The starting design is an antibody Fv modelled across the mostly helical surface of an HTH psq-type domain-containing protein from Bacillaceae.

Target: MNLKYDWEQAERYFIGSGEESGLTLKDTSEQFNIPYQTVRRYAAAHKWHSRRYRAWIKKKHGMEFEDHLKALHDEVMNGG

Starting design: VH: EVTLKESGPALVKPTQTLTLTCTFSGFSLSTRGNTVGWIRQPPGKALEWLANIFWDDRKYYNPSLKNRLTISKDTSKNQVVLTMTNMDPVDTATYYCARLYNFVMYVWGQGTMVTVSS VL: DIQMTQSPSSLSASVGDRVTITCLASEDIWIFLAWYQQKPGKAPKLLIYAVSYLGSGVPSRFSGSGSGTDYTLTISSLQPEDFATYYCQQQIYPELTFGGGTKVEIK

Predicted complex (target, then binder):
Amino acid sequence: MNLKYDWEQAERYFIGSGEESGLTLKDTSEQFNIPYQTVRRYAAAHKWHSRRYRAWIKKKHGMEFEDHLKALHDEVMNGG
Amino acid sequence: EVTLKESGPALVKPTQTLTLTCTFSGFSLSTRGNTVGWIRQPPGKALEWLANIFWDDRKYYNPSLKNRLTISKDTSKNQVVLTMTNMDPVDTATYYCARLYNFVMYVWGQGTMVTVSS
Amino acid sequence: DIQMTQSPSSLSASVGDRVTITCLASEDIWIFLAWYQQKPGKAPKLLIYAVSYLGSGVPSRFSGSGSGTDYTLTISSLQPEDFATYYCQQQIYPELTFGGGTKVEIK
């Protein structure tokens, strides 16, 4: 494990910001002084986007992501 | 059948405020998950997202235009209103409203052309 | 915000050709990418959402694939009605962004 950067705090910052904040990986790079390419690789490997999005769906719609995806599919196919 | 229709002036002078109304039917903006958004397209150019308003009255704006945009809804009239201040000839475009669910624009209005000229 | 880069910006193809259009996101957008088709003088139409799910009434010759930052729209056998401009759109941030578009023209 490379502990050169404070990944726990950087992760909490990005994922905990919520989808509404518009906070980016570039913002996280600047906040924690971690090279942007390094943040992108770490975020992809640790699924930061999917984890933040799932938390958002649960918070705002009160459901798990998979149920929301099914609802999206039903809405697209039946609601137009 | 879900439909959306944009209405507003076809011609606006520079510096004036544009007000566009999206009137829709076949769904309610009070239903969880429903969102209405505005998108514009200058002649011969790419689509540009402007703003969204959600069933729970959350609002999101294109960051480059945020100072100029206001979005609101009247759920009882099935209407969403977009106001854009300080219009300029570069804002000449077709303006669309669309129904969104989870940021997917799955039903679009036909669009309304707005020309900004002196 | 996330920048979406489409390529090519235009292409010429014949009926029956296989057409591939790419969309690159400036960040990992996981699986949240939509594609829209727009014919001249018409409103855009949803083609694909969540990378690979077909919109309502969309023919099976359209398919989408990709993950992370790299996404592809494929038309397996181009038909006359498919000559249009195609746009990708990220679905992961609430400040939505479109690609610059890919115009598909008759050769």

Numbering is sequential along each chain. Binder residues are marked heavy or light, and all others are the target's. Heavy CDR-H3 and light Y49 meet the helix carrying L72, E75 and V76, while light CDR-L1 covers Y53 and F65. Light CDR-L3 lies by H49, and heavy CDR-H2 reaches E20.

Structures and binding effects alike are computed rather than measured, so each verdict is a judgement of a predicted interface. Each mutant is built on and compared with the incumbent, the best design so far.

Heavy Y101R is predicted to impair binding. This CDR-H3 tyrosine rests against L72 and E75, and the mutant cannot be placed reliably. Arginine could in principle pair with E75, but a broad ring probably suits the neighbouring leucine better.

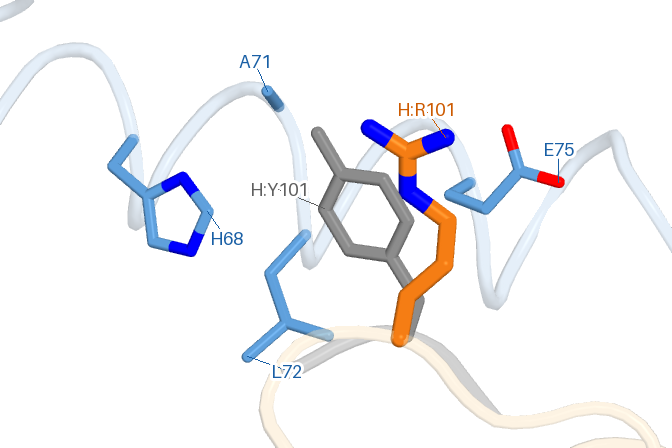
Heavy Y101R laid onto the earlier pose near target L72 and E75, with the old side chain gray, the new one orange and target residues blue. Dashes in these pictures mark polar contacts in a single prediction; a bond that most other predictions lack is treated as absent in the text.

With heavy N102G, light W30D and light I31F, computed binding goes down. In the incumbent, heavy N102 hydrogen-bonds to Y53, light W30 covers S50, Y53, R54 and F65, and light I31 leans on F65. No dependable pose emerges. Putting a small acid on that partly aromatic patch is a plausible cost, but the mutations cannot be judged separately.

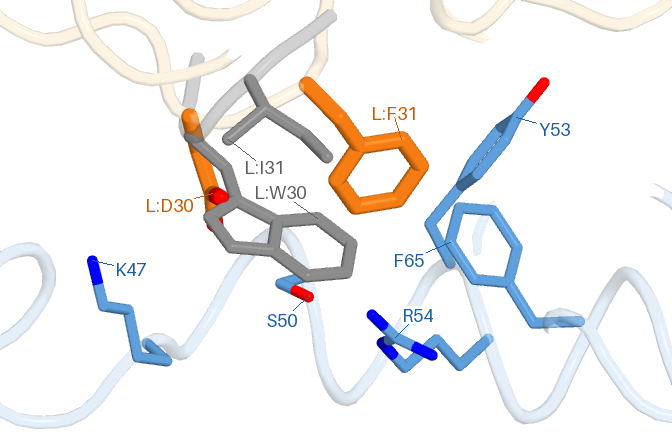
Light W30D and I31F beside target S50, Y53, R54 and F65.

Light E27I plus light Y93H is expected to give a weaker binder. The glutamate lies against L25, and the CDR-L3 tyrosine against T24 and H49. One swap removes a charge and the other shrinks a ring, but the mutant's placement is too uncertain to show which matters.

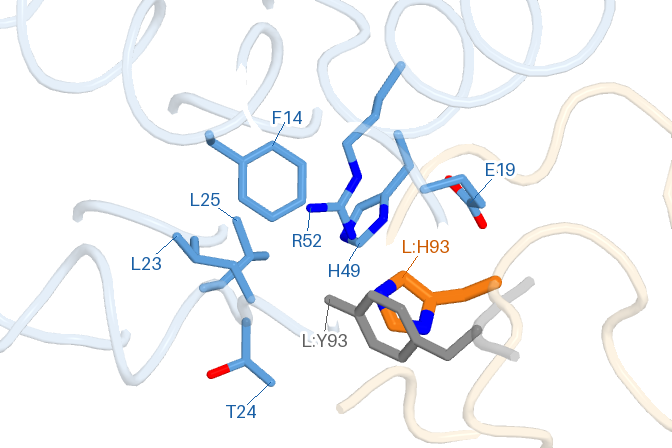
Light Y93H near target F14, T24, L25 and H49.

Heavy F103Y is predicted to improve binding and becomes the incumbent. The CDR-H3 phenylalanine has no consistent partner, whereas tyrosine just reaches E19. Elsewhere, light E27 meets R40 and light Y93 hydrogen-bonds to the L25 backbone, although heavy D56 comes close to the similarly charged E20. A hydroxyl suits an acidic neighbour, but so faint a contact may not explain the whole gain.

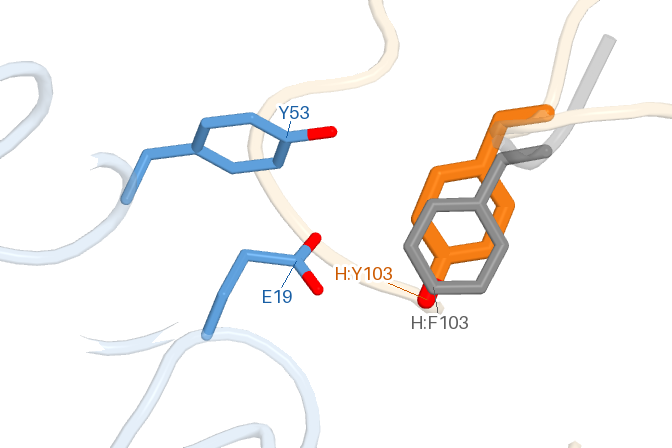
Heavy F103Y with target E19 and Y53.

The modelled interface deteriorates with heavy N102I and heavy Y106M. Isoleucine trades the hydrogen bond to Y53 for contact with H68 and L72. Methionine still lies along E75 and V76 but lacks the hydroxyl that bonds to E75. Heavy R99 also loses the G79 backbone, and heavy V2 leaves G80. The nonpolar replacements apparently do not repay the lost hydrogen bonds.

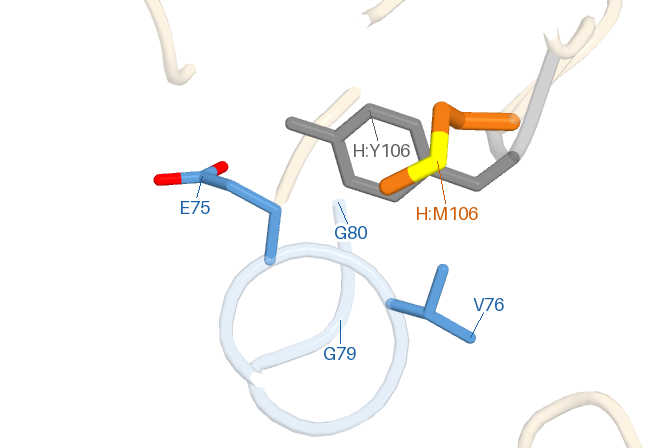
Heavy Y106M beside target E75, V76, G79 and G80.

Light Y49D is predicted to be very harmful. Although it is a framework residue, this tyrosine spans L72, H73 and V76 and hydrogen-bonds to H73. The mutant has no clear binding pose. Aspartate is probably too short to cover this helix face, and burying its charge beside leucine and valine would be costly.

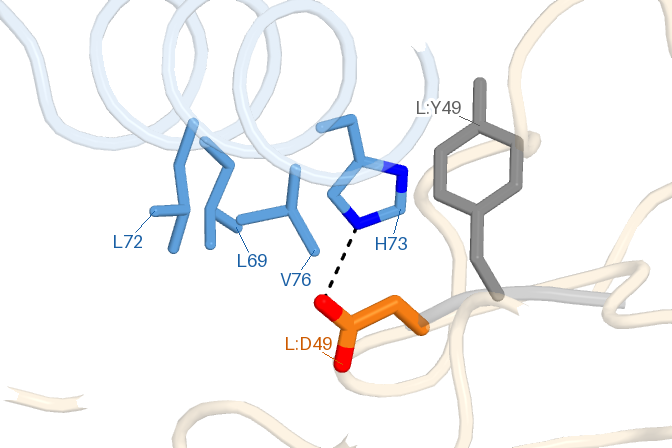
Light Y49D facing target L69, L72, H73 and V76.

Heavy R58D, heavy N102G and light Q91G send computed binding sharply up, and all are carried forward. Heavy R58 pairs with E20 but also sits near the positive K60; aspartate turns that likely repulsion into a salt bridge with K60. Heavy G102 gives up the Y53 hydrogen bond and only grazes Y53 and H68, while light G91 stays faintly in touch with E19 and now brushes Y53.

Around them, heavy F54 settles against W56 and K60, heavy R32 bonds to the H61 backbone, and heavy D56 is no longer close to E20. My reading is that better charge matching and less bulk let the loops seat more closely, though no single mutation can take the credit.

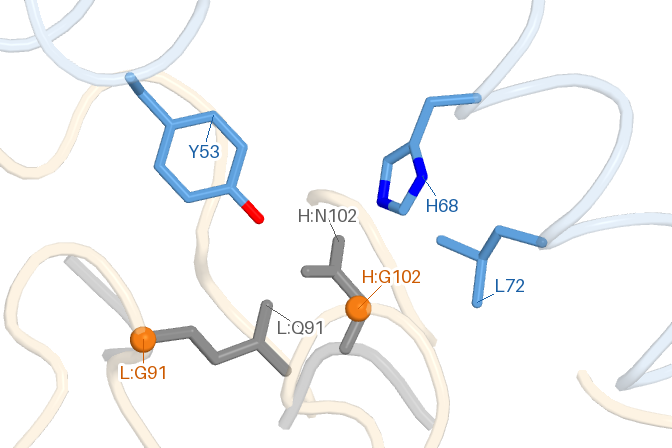
Heavy N102G and light Q91G near target Y53, H68 and L72.

Heavy D56W is expected to make a much weaker binder. This CDR-H2 aspartate now also forms a salt bridge with K60. Tryptophan lies against target W56 and K60 but cannot pair with the charge, and heavy F54 loses K60 while light Y93 loses its L25 backbone bond. Charge seems to be worth more here than added surface.

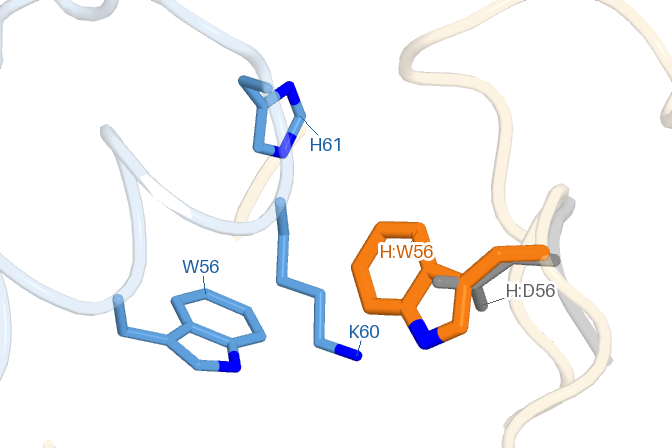
Heavy D56W beside target W56, K60 and H61.

Combining heavy W55E, light E27Q and light G55L is predicted to impair binding severely. In the incumbent, heavy W55 rests on K60 and H61, light E27 hydrogen-bonds to Y36 and H49, and light G55 skims V76 and M77. Lost aromatic surface, lost charge or new crowding could each contribute, and there is no trustworthy pose to decide among them.

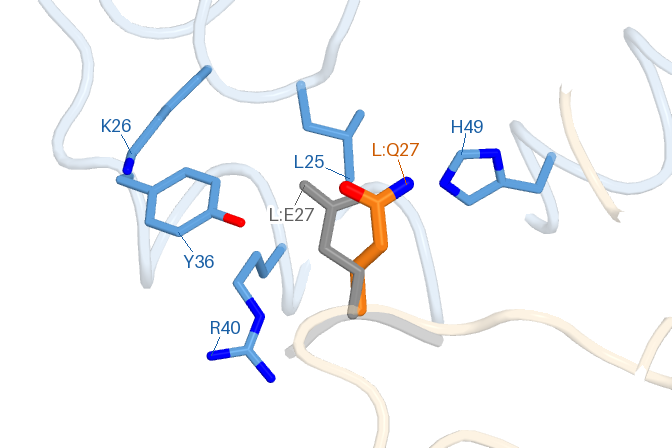
Light E27Q laid onto the earlier pose, near target L25, Y36, R40 and H49.

Computed binding also falls steeply with heavy Y60F, light D28Y and light Y49T. Phenylalanine lacks the hydroxyl of heavy Y60, which bonds to the E20 backbone. Light D28, at the fringe of A44 and H49, becomes much bulkier, and threonine removes the ring over L72, H73 and V76. The geometry is unresolved, but light Y49D makes me suspect that missing ring.

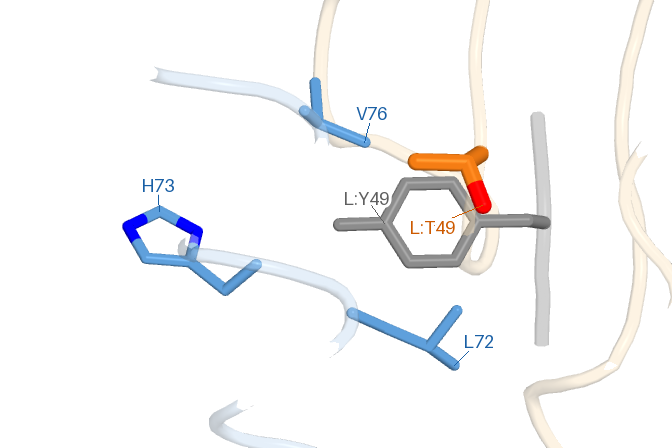
Light Y49T with target L72, H73 and V76.

Heavy R32Q, light W30Q and light Y93H together are predicted to be harmful. Heavy Q32 keeps the H61 backbone bond. Light Q30, however, abandons S50, Y53, R54 and F65 for H49. Light H93 finds hydrogen bonds to E19 and R52 but leaves F14, T24, H49 and the L25 backbone, and heavy Y103 comes away from Y53. The new polar contacts seem not to cover the lost aromatic packing.

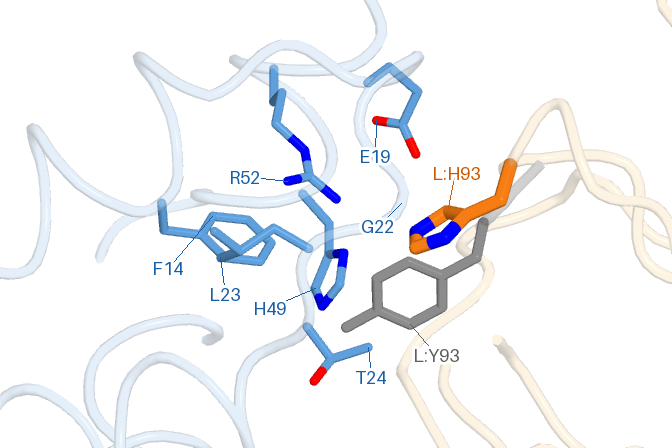
Light Y93H among target F14, E19, G22, T24, H49 and R52.

With light G55D alone, the modelled interface deteriorates badly. This CDR-L2 glycine sits at the edge of V76 and M77, and the mutant does not settle into a credible pose. Leucine here was also part of a steep drop, so lack of room is a reasonable guess, perhaps compounded by charge beside nonpolar residues.

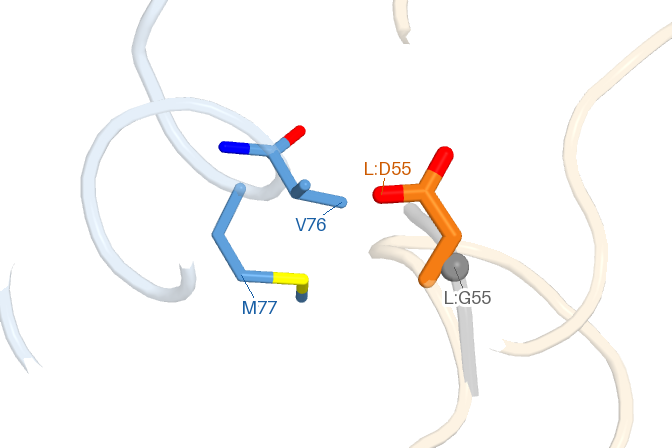
Light G55D laid onto the earlier pose, beside target V76 and M77.

Light E27I, now on its own, lowers computed binding. Glutamate fits against L25, Y36 and R40 and hydrogen-bonds to Y36 and H49, whereas isoleucine hardly reaches Y36 and H49. Hydrogen bonds from light S26 to R40, light Y93 to L25 and heavy Y60 to E20 disappear too. This polar site appears to need an acceptor, which isoleucine's side chain cannot supply.

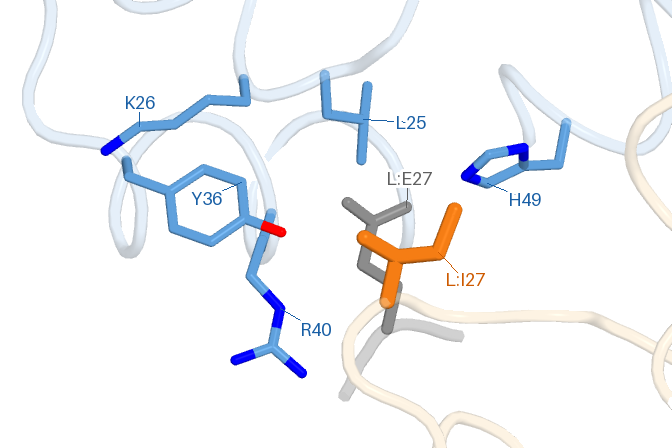
Light E27I near target L25, Y36, R40 and H49.

Heavy F54L with light G91A is expected to bind more weakly. The phenylalanine ring lies on W56 and K60, while leucine keeps only a slight touch on K60. Alanine adds a methyl near Y53, and heavy Y103 loses its contact there. Either reduced coverage or crowding could be responsible.

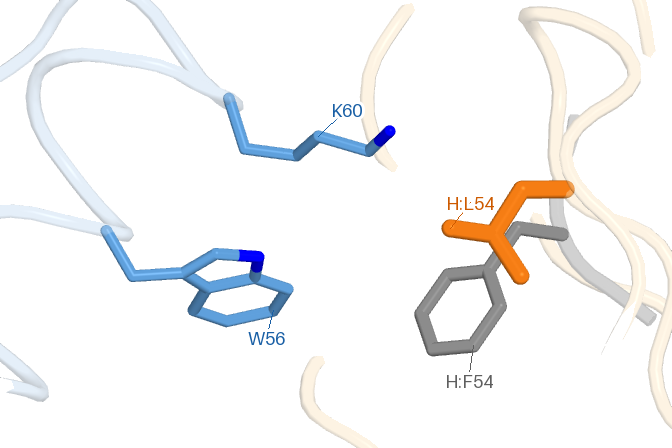
Heavy F54L beside target W56 and K60.

Light Y93S and light E95Q are predicted to be helpful, and this mutant takes over as incumbent. Serine surrenders the tyrosine's contacts with F14, T24, H49 and L25 and merely brushes E19. Glutamine turns a marginal approach to G22 into close contact and a backbone hydrogen bond. Heavy Y60 switches its hydrogen bond from E20 to W56, heavy R32 adds the K60 backbone, and light I92 meets Y53 as light W30 leaves it. Replacing an acid with a hydrogen-bond donor near E19 and E20 may help, but neither mutation is tested alone.

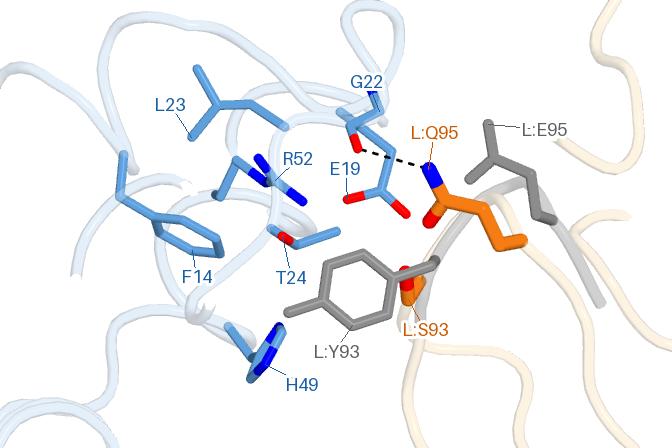
Light Y93S and E95Q near target E19, G22, T24 and H49.

Heavy R32K plus heavy Y101F is predicted to be harmless but no better, so the incumbent stays. Lysine keeps the backbone bond to H61 and drops the one to K60. Phenylalanine loses H61 but still covers H68, A71, L72 and E75. Taken with heavy Y101R, this suggests that the ring matters more than its hydroxyl.

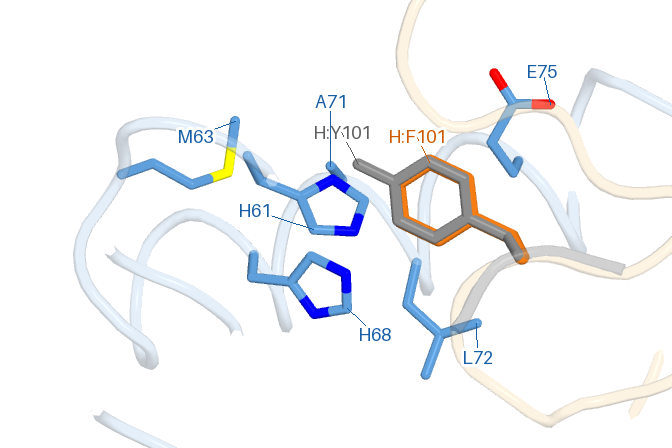
Heavy Y101F among target H61, H68, A71, L72 and E75.

Computed binding goes down with heavy D56N. The salt bridge to K60 dwindles to a glancing contact, and heavy Y60 loses its bond to W56. Heavy Y101 also leaves H61, and light Y53 leaves H73. Because asparagine is nearly the same size as aspartate, this points to charge more cleanly than the tryptophan mutant does.

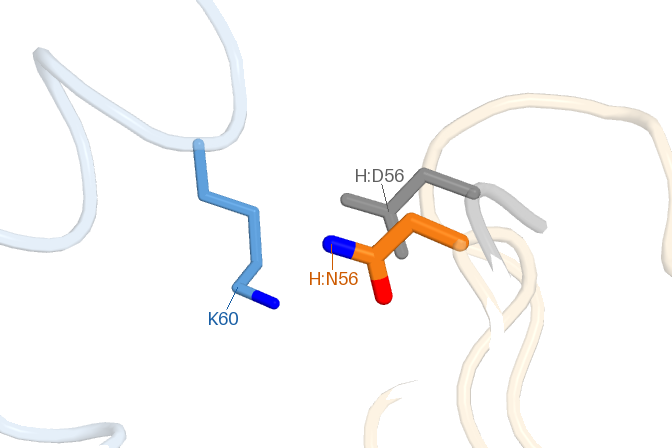
Heavy D56N with target K60.

Heavy G102D, light I92L and light S93G are predicted to impair binding greatly. Aspartate gains hydrogen bonds to Y53 and H68 and presses on Y53 and W56, but heavy Y103 loses E19 and Y53, and heavy Y60 loses its W56 bond. Light L92 retains H49 without Y53, and light G93 only skirts E19 and G22. The aspartate may be gaining contacts at its neighbours' expense, though its share of the damage is unknown.

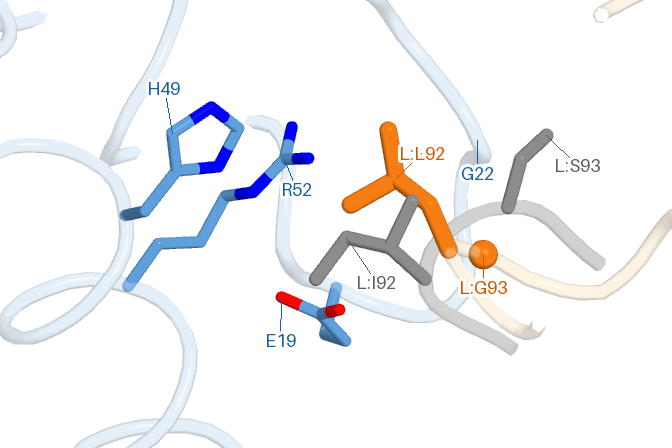
Light I92L and S93G, with the old binder laid onto the new pose, near target E19, G22, H49 and R52.

The best design of the series carries heavy R58D, N102G and F103Y with light Q91G, Y93S and E95Q. Its interface is confidently modelled, and it is expected to be a much stronger binder than the start.

Final design: VH: EVTLKESGPALVKPTQTLTLTCTFSGFSLSTRGNTVGWIRQPPGKALEWLANIFWDDDKYYNPSLKNRLTISKDTSKNQVVLTMTNMDPVDTATYYCARLYGYVMYVWGQGTMVTVSS VL: DIQMTQSPSSLSASVGDRVTITCLASEDIWIFLAWYQQKPGKAPKLLIYAVSYLGSGVPSRFSGSGSGTDYTLTISSLQPEDFATYYCQQGISPQLTFGGGTKVEIK

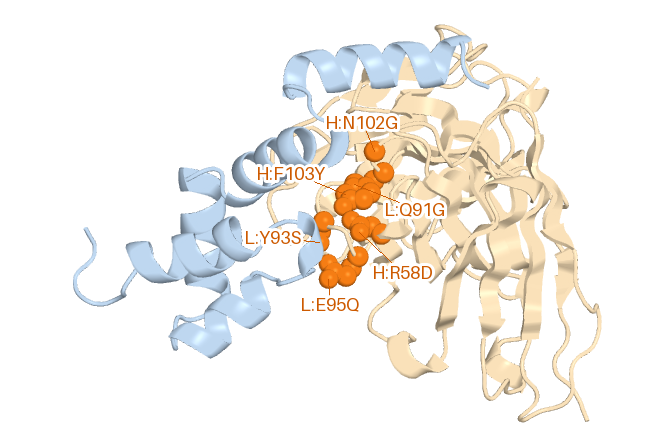
The whole final complex, with the target pale blue, the binder pale orange and side chains that differ from the start as orange spheres.

For this target, the predictions favor aromatic cover on the helices: light Y49 over L72, H73 and V76, tyrosine or phenylalanine at heavy 101 beside L72, and light W30 and light F32 around F65. Near K60 they favor aspartates at heavy 56 and 58, flanked by the rings of heavy F54 and heavy W55. The preferred polar partners are light E27 for Y36 and H49, heavy Y103 for E19, and heavy R99 and heavy Y106 for E75.

They also favor glycine at light 55 and, on the evidence of combined mutations only, glycine at heavy 102 and light 91 and the pairing of light S93 with light Q95. By the same predictions, avoid acids against the L72 to M77 face, loss of the charge at heavy 56, a nonpolar side chain at light 27, and extra bulk at those glycines, even where it makes new contacts.